The target was the bacterial cold shock-like protein CspD.

Target sequence: MATGKVKWFNNAKGFGFIVPDDMKEEQDVFAHYSTITMDGYRTLKAGQEVEFDLTEGPKGLHATNIKLPGQVK

Starting antibody Fv, with each chain numbered sequentially: VH: EVQLVQSGAEVKKPGESLKISCKGSGYDTTYYEIGWVRQMPGKGLEWMGDILIFMSLTDYSEKFKVQVTISADKSISTAYLQWSSLKASDTAMYYCARTNSEIGAALDYWGQGTLVTVSS VL: DIVMTQTPLSLSVTPGQPASISCRSSQSLIDSGGNKNLHWYLQKPGQSPQLLIYEISNRFEGVPDRFSGSGSGTDFTLKISRVEAEDVGVYYCMQTRQLPDTFGQGTKVEIK

Predicted structure:
């Protein structure tokens, strides 16, 4: 479980990037709306704090299981 | 300094193929989209589609979806706009621009344009 | 598609006088996250378009403070407080609320 802040998220297209709180990782993490697990909402906004699982994909870092901090599944 | 440099003007005949390019520099091109905008002679601006270079994810205006292909080569920070068979009605100026989703998906920096002329 | 309608389509201004351009959208440009999906561009004669105002009212880097944007919902305005010769060109509004992105028809500003 990692944490970070949303860099940007394009609501019309359903994707964006998260800047992870761990500064050793200098790569932004790709976020797709389909991996958002919060109740009722599949969108994010710039500056929003999130929890997520960090996954290494063939094209780079991806976030999965994206949710608000402390939110029950 | 953010720069988008497009390939040079093209004069073509109907039925020929064409691939024009837009090379970005001065920023980390991986995390931005490149959009394509058409301007027909004497007309306004039309958004054609864009590509997120990191994932090669494309979105198209439905009007252009079957007429052109948008692609990218991440290794050289370059986006492409491509026709398999040009028509005279494709004569226009084509701009690429960087989509900046941190500022509402505004097109913040633009290439110099590529004039495509298709005539018999 | 969201239709963007600009008025006037042409504007002739005496140097030093104000100018005002209206842009109306067929749907609200404020999304559920509160994002303001309306931007303004200027295309000077023989040049590429350039970003002037993003998110309704924010001036882009290097844009003079005589340019200001305002509006809400479906009605938006670009104002030039004192038109200068270098402001000649075609002004476009653009929405990014809903794909496809769409532009207004353009407003040509000339000096008389």
């Amino acid at each position: 479980m990692a944490t970070g802040k949303v860099k940007w998220f394009n609501n019309a297209k359903g994707f964006g990037f998260i800047v992870p709180d761990d500064m050793k990782e200098e790569q932004d993490v790709f976020a797709h709306y389909s991996t958002i697990t919060m109740d009722g909402y599949r969108t994010l906004k710039a500056g929003q704090e999130v929890e997520f699982d960090l996954t290494e994909g063939p094209k780079g870092l991806h976030a999965t299981n994206i949710k608000l901090p402390g939110q029950v599944k | 300094e953010v720069q988008l440099v497009q390939s040079g003007a093209e004069v073509k005949k109907p039925g020929e193929s064409l691939k024009i390019s837009c090379k970005g520099s001065g920023y980390d091109t991986t995390y931005y989209e490149i959009g394509w905008v058409r301007q027909m002679p004497g007309k306004g601006l039309e958004w054609m589609g864009d590509i997120l270079i990191f994932m090669s994810l494309t979105d198209y205006s439905e009007k252009f979806k079957v007429q052109v292909t948008i692609s990218a080569d991440k290794s050289i920070s370059t986006a492409y706009l491509q026709w398999s068979s040009l028509k005279a009605s494709d004569t226009a100026m084509y701009y690429c621009a960087r989509t900046n989703s941190e500022i509402g998906a505004a097109l913040d920096y633009w290439g110099q344009g590529t004039l495509v002329t298709v005539s018999s | 598609d969201i239709v963007m309608t600009q008025t006037p389509l042409s504007l002739s201004v005496t140097p030093g006088q104000p100018a005002s351009i209206s842009c109306r959208s067929s749907q609200s440009l404020i999304d559920s996250g509160g994002n303001k999906n309306l931007h303004w561009y200027l295309q000077k004669p023989g040049q590429s378009p350039q970003l002037l105002i993003y998110e309704i009212s924010n001036r882009f880097e290097g844009v003079p403070d005589r340019f200001s944007g305002s509006g809400s919902g479906t009605d938006f305005t670009l104002k030039i407080s004192r038109v200068e010769a270098e402001d000649v060109g075609v002004y476009y509004c653009m929405q990014t609320r809903q794909l496809p992105d769409t532009f207004g028809q353009g407003t040509k500003v000339e000096i008389k």

All structures and binding effects described here were predicted by computation, and none was measured in an experiment.

The first mutant carried heavy-chain Leu52Ile in CDR-H2, where the leucine rested against target Phe15, Phe17 and Phe30. It ranked lower than the starting design, which remained the baseline for comparison. No reliable binding pose was obtained, so the new contacts were unknown. Isoleucine is as large and nonpolar as leucine but branches closer to the backbone, which suggested that this aromatic patch was sensitive to side-chain shape.

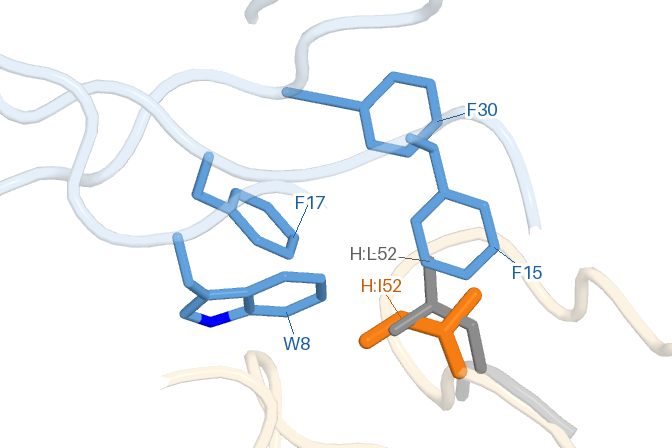
Heavy-chain Leu52Ile beside target Trp8, Phe15, Phe17 and Phe30, with the old side chain in gray, the new one in orange and the target residues in blue. Each close-up shows one of several predicted models, with close polar atoms joined by dashes; the text goes by what most predictions agree on, which may be fewer bonds.

Heavy-chain Leu57Pro replaced another CDR-H2 leucine, which lay against target Phe15 and Phe30. Computed binding went down, and the leucine was kept. This complex could not be modelled with confidence either. Proline has less reach than leucine and restricts the backbone, so it may have both uncovered the phenylalanines and distorted the loop.

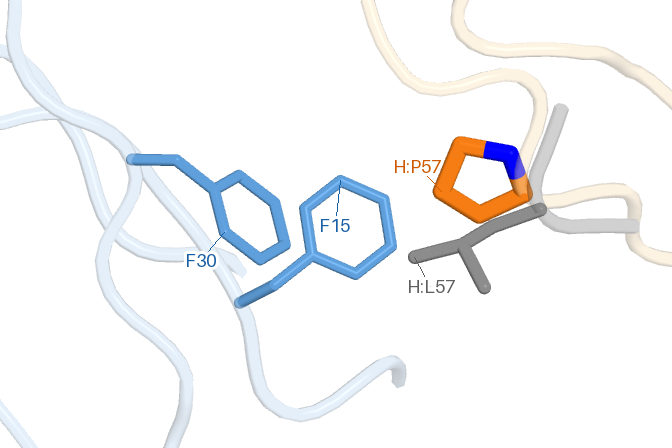
Heavy-chain Leu57Pro with target Phe15 and Phe30.

Heavy-chain Leu52Asp put an acid in place of the leucine that contacted target Phe15, Phe17 and Phe30. The edit was expected to reduce affinity and was dropped. The pose was too uncertain to show any contacts, but a carboxylate is costly to strip of water, and nonpolar rings would probably have offered little compensation.

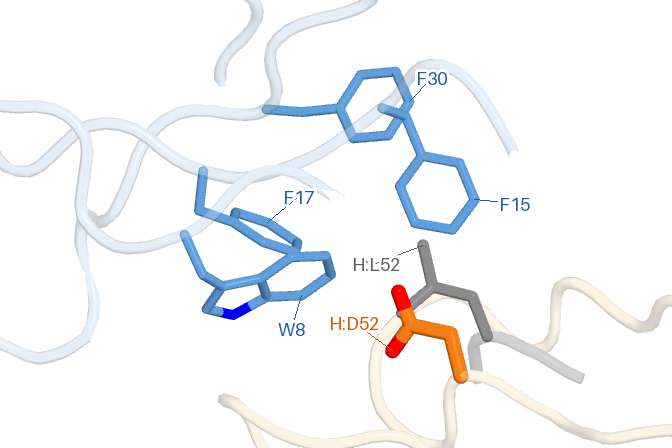
Heavy-chain Leu52Asp with target Trp8, Phe15, Phe17 and Phe30.

In CDR-H3, heavy-chain Ser101Asn altered a serine that leaned on target Trp8. This mutant ranked higher and became the baseline. The asparagine preserved the tryptophan contact and added a hydrogen bond to target Asn10. Its longer amide side chain apparently reached a polar partner that the serine had left unused.

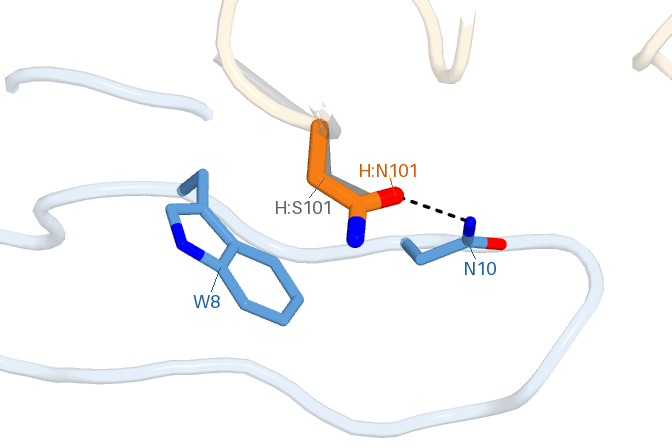
Heavy-chain Ser101Asn with target Trp8 and Asn10.

The next mutant combined heavy-chain Tyr31Lys + Met55Leu. Tyr31, in CDR-H1, lay against target Phe17 and Asp28 and hydrogen-bonded to the Asp28 backbone. Met55, in CDR-H2, contacted target Phe30 and Lys59, with a backbone hydrogen bond to the latter. The pair ranked lower, and neither edit was retained. Lys31 kept the same neighbours but exchanged the hydrogen bond for a salt bridge with Asp28, while Leu55 kept its packing and lost its hydrogen bond. Heavy-chain Leu52 also parted from target Phe30, and heavy-chain Phe54 from target Phe17. The new charge pair seemed insufficient to offset the looser fit, although the cost could not be assigned to either edit alone.

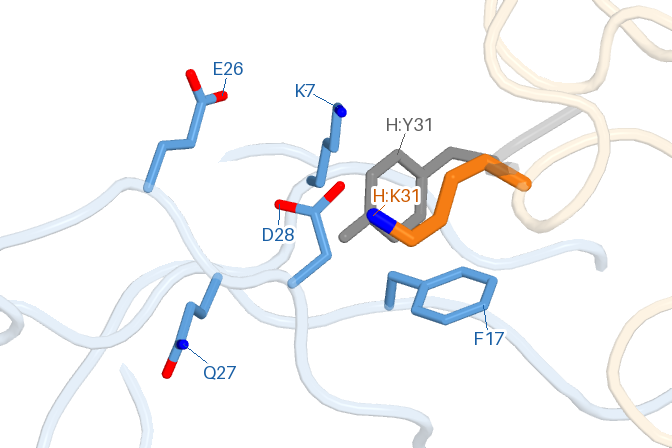
Heavy-chain Tyr31Lys with target Lys7, Phe17, Glu26, Gln27 and Asp28.

Light-chain Asp31Glu lengthened a CDR-L1 acid that hydrogen-bonded to target Asn11. Computed binding was essentially unchanged, and the aspartate stayed. The glutamate only grazed Asn11, so the original hydrogen bond probably contributed little in this setting.

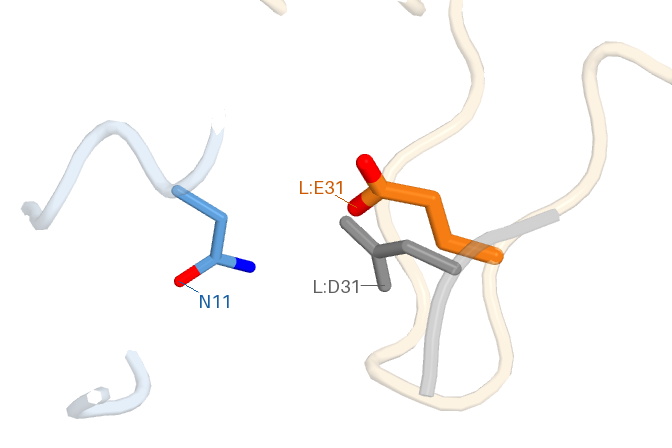
Light-chain Asp31Glu with target Asn11.

Heavy-chain Asn101Glu changed the CDR-H3 asparagine that touched target Trp8 and bonded to Asn10. The mutant ranked about level with the baseline, which kept Asn101. The glutamate maintained both interactions and formed a salt bridge with target Lys13. Heavy-chain Thr30 gained contacts with target Phe17 and Gln27, and heavy-chain Tyr31 with target Lys7, while heavy-chain Glu33 lost its packing against Lys13. The additions brought no net benefit, perhaps because that lysine already had acidic partners.

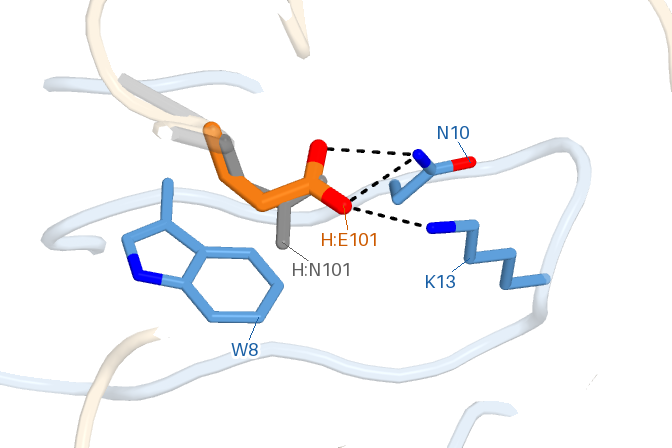
Heavy-chain Asn101Glu with target Trp8, Asn10 and Lys13.

Light-chain Gly33Ser + Asp101Tyr involved two loops. Gly33 in CDR-L1 merely brushed target Lys45, and Asp101 in CDR-L3 had no consistent contact with the target. Together the edits were expected to enhance affinity, and both entered the baseline. Ser33 hydrogen-bonded to target Asn11 and settled against Lys45, while Tyr101 hydrogen-bonded to target Asn10. Elsewhere, heavy-chain Asp59 gained a salt bridge with target Lys13, and light-chain Asp31 gained packing against Asn11. Heavy-chain Glu33 and Leu52 lost contact with target Phe15 and Phe30, respectively. Fuller engagement of the target's polar residues was the likely advantage, but neither edit was tested separately.

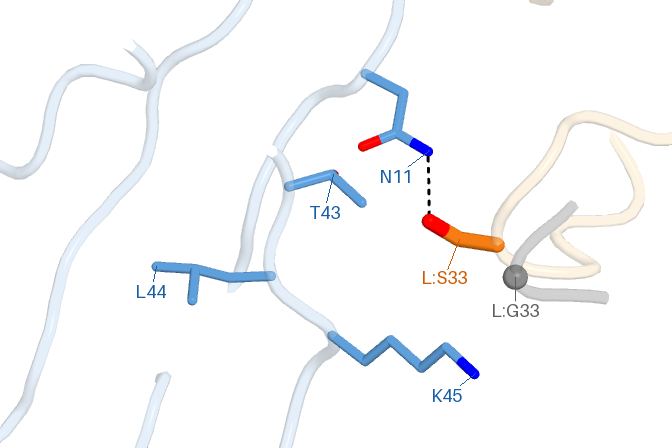
Light-chain Gly33Ser with target Asn11, Thr43, Leu44 and Lys45.

Light-chain Arg97Ile removed a positive charge from CDR-L3, at a residue in glancing contact with target Ala12. Predicted affinity stayed about the same, and the edit was not carried forward. The isoleucine was just as peripheral, which plausibly explained why so large a chemical change mattered so little.

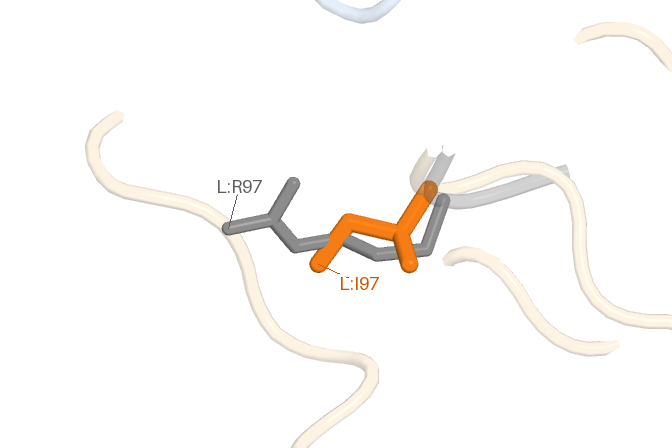
Light-chain Arg97Ile, with no target residue near enough to be drawn.

In heavy-chain Asp50Tyr + Ala105Ser, the CDR-H2 aspartate had formed a salt bridge with target Lys13, and the CDR-H3 alanine had scarcely reached target Asn10. Computed binding went down, leaving the baseline as it was. Tyr50 lay against target Lys13 and Phe15, Ser105 hydrogen-bonded to Asn10, and CDR-H2 gained packing against target Phe30 and Gly60. However, Lys13 lost its salt bridges to heavy-chain positions 50 and 59, and light-chain Asp31 lost its hydrogen bond to target Asn11. Charge pairing around the lysine may have been worth more than the added contacts, though the two edits could not be judged individually.

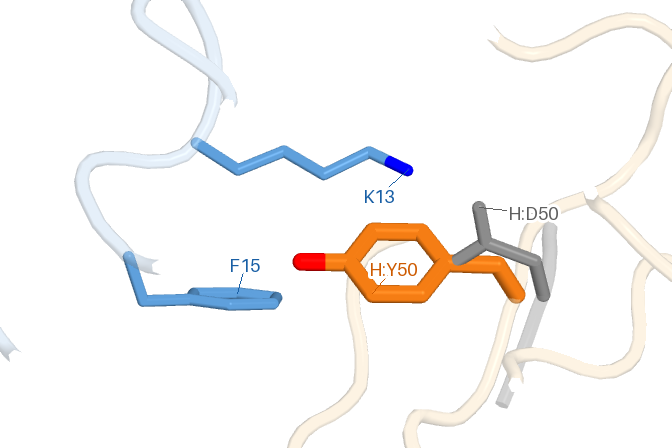
Heavy-chain Asp50Tyr with target Lys13 and Phe15.

Light-chain Thr96Ser + Leu99Asn altered CDR-L3, where Thr96 skimmed target Ala12 and Leu99 rested on target Lys13. This mutant ranked lower and was set aside. Ser96 remained marginal, and Asn99 found no lasting contact. Because lysine has a hydrocarbon stem that a leucine can cover, loss of that cover was a plausible cause, although an effect of the threonine edit could not be excluded.

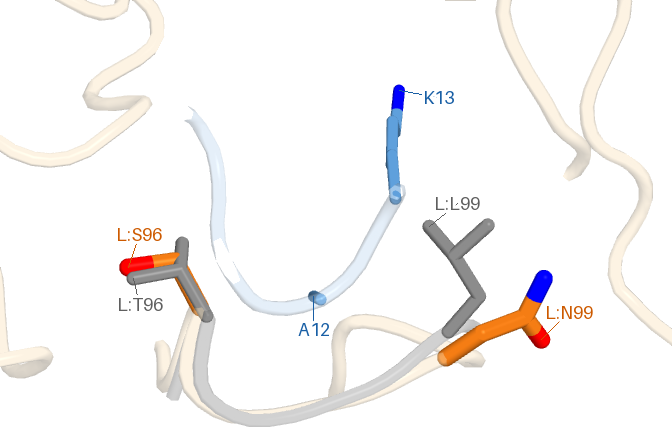
Light-chain Thr96Ser + Leu99Asn with target Ala12 and Lys13.

Heavy-chain Phe54Arg replaced a CDR-H2 ring that, in the current baseline, sat against target Phe17. Computed binding went up, and the mutant became the new baseline. The arginine still contacted Phe17 and also hydrogen-bonded to target Gln27 and to the backbone of Asp28, Lys59 and Leu61. It probably suited the site because its long side chain could preserve the packing while its guanidinium group donated hydrogen bonds, which a phenyl ring cannot do.

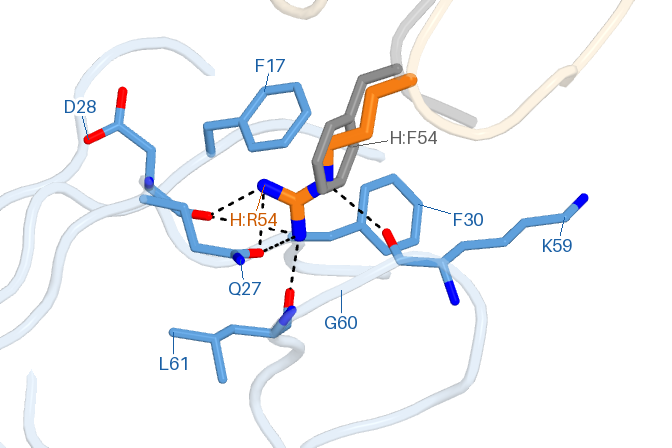
Heavy-chain Phe54Arg with target Phe17, Gln27, Asp28, Phe30, Lys59, Gly60 and Leu61.

Heavy-chain Tyr31Met + Glu33Arg changed two CDR-H1 residues. The tyrosine contacted target Phe17 and Asp28, bonding to the latter's backbone, and the glutamate made a salt bridge with target Lys13. The pair was expected to reduce affinity sharply and was discarded. No dependable pose emerged. Placing a positive charge beside Lys13 could have turned attraction into repulsion, and losing the tyrosine's ring and hydroxyl may also have contributed.

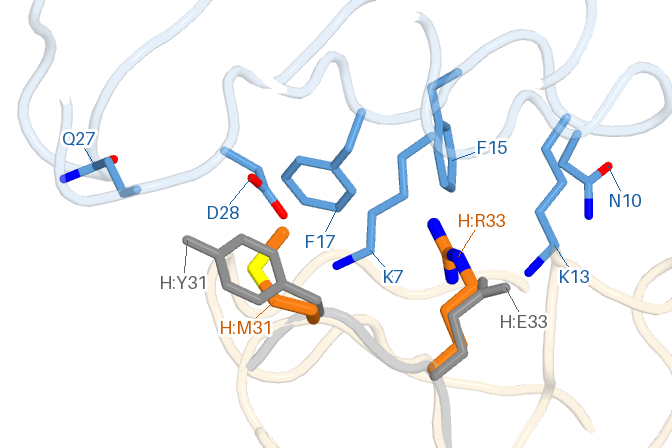
Heavy-chain Tyr31Met + Glu33Arg laid onto the earlier design's pose, with target residues including Lys13, Phe15, Phe17 and Asp28.

Heavy-chain Leu52Phe enlarged the CDR-H2 leucine, which in this baseline again touched target Phe15, Phe17 and Phe30. The mutant ranked lower, so leucine remained. The new ring met Phe15 and Phe17 but missed Phe30, and heavy-chain Tyr31 and Arg54 both lost their hydrogen bonds to the target Asp28 backbone. The extra bulk probably disturbed its neighbours. Taken with the isoleucine and aspartate results, this suggested that the site needed leucine's shape as well as its nonpolar character.

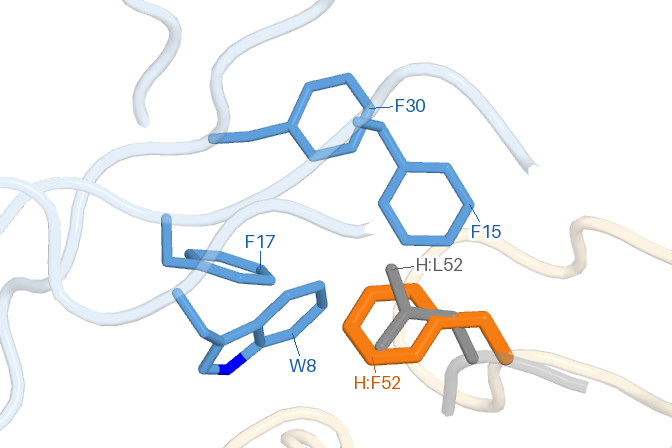
Heavy-chain Leu52Phe with target Trp8, Phe15, Phe17 and Phe30.

Heavy-chain Met55Val shortened the CDR-H2 residue that lay against target Phe30 and Lys59 and made a backbone hydrogen bond to Lys59. Computed binding fell, and methionine was retained. The valine kept all of these interactions. Heavy-chain Glu102 lost contact with target Lys7, while heavy-chain Asn101 and light-chain Tyr101 gained packing against target Asn10 and Lys13, respectively. These shifts did not clearly explain the result.

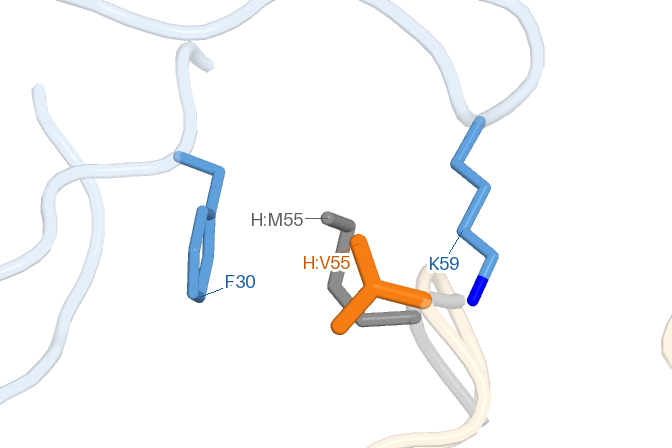
Heavy-chain Met55Val with target Phe30 and Lys59.

The best design overall carried heavy-chain Phe54Arg + Ser101Asn and light-chain Gly33Ser + Asp101Tyr. It ranked far higher than the starting antibody, and its interface was predicted with moderate confidence.

Final sequence: VH: EVQLVQSGAEVKKPGESLKISCKGSGYDTTYYEIGWVRQMPGKGLEWMGDILIRMSLTDYSEKFKVQVTISADKSISTAYLQWSSLKASDTAMYYCARTNNEIGAALDYWGQGTLVTVSS VL: DIVMTQTPLSLSVTPGQPASISCRSSQSLIDSSGNKNLHWYLQKPGQSPQLLIYEISNRFEGVPDRFSGSGSGTDFTLKISRVEAEDVGVYYCMQTRQLPYTFGQGTKVEIK

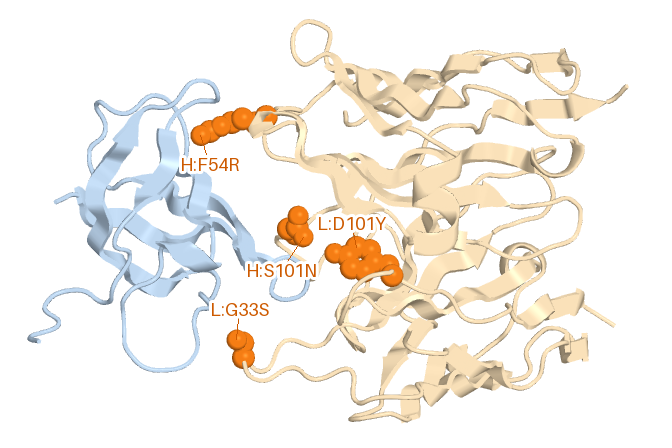
The whole final complex, with the target in pale blue, the antibody in pale orange and the side chains that differ from the start as orange spheres.

The predictions favored a binder that covered the target's Phe15, Phe17 and Phe30 with well-fitted nonpolar side chains: leucines at heavy-chain 52 and 57, methionine at 55 and the tyrosine ring at 31. At the edge of that patch, they favored residues that combined packing with hydrogen bonding. Heavy-chain Arg54 did so at target Phe17 and the nearby backbone, and heavy-chain Asn101 at target Trp8 and Asn10, where glutamate served about equally well. Heavy-chain Glu102 added cover for target Lys7 and Trp8, and the hydroxyl-bearing light-chain Ser33 and Tyr101, favored as a pair, engaged target Asn11 and Asn10. Target Lys13 was best accommodated among the heavy-chain acids Glu33, Asp50 and Asp59, with light-chain Leu99 alongside.

The predictions argued against β-branching at heavy-chain 52 or 55, an acid or an aromatic ring at 52, and proline at 57. On the less direct evidence of paired edits, they also disfavored replacing heavy-chain Tyr31 or depriving target Lys13 of its acidic and nonpolar partners, even when new contacts formed in exchange.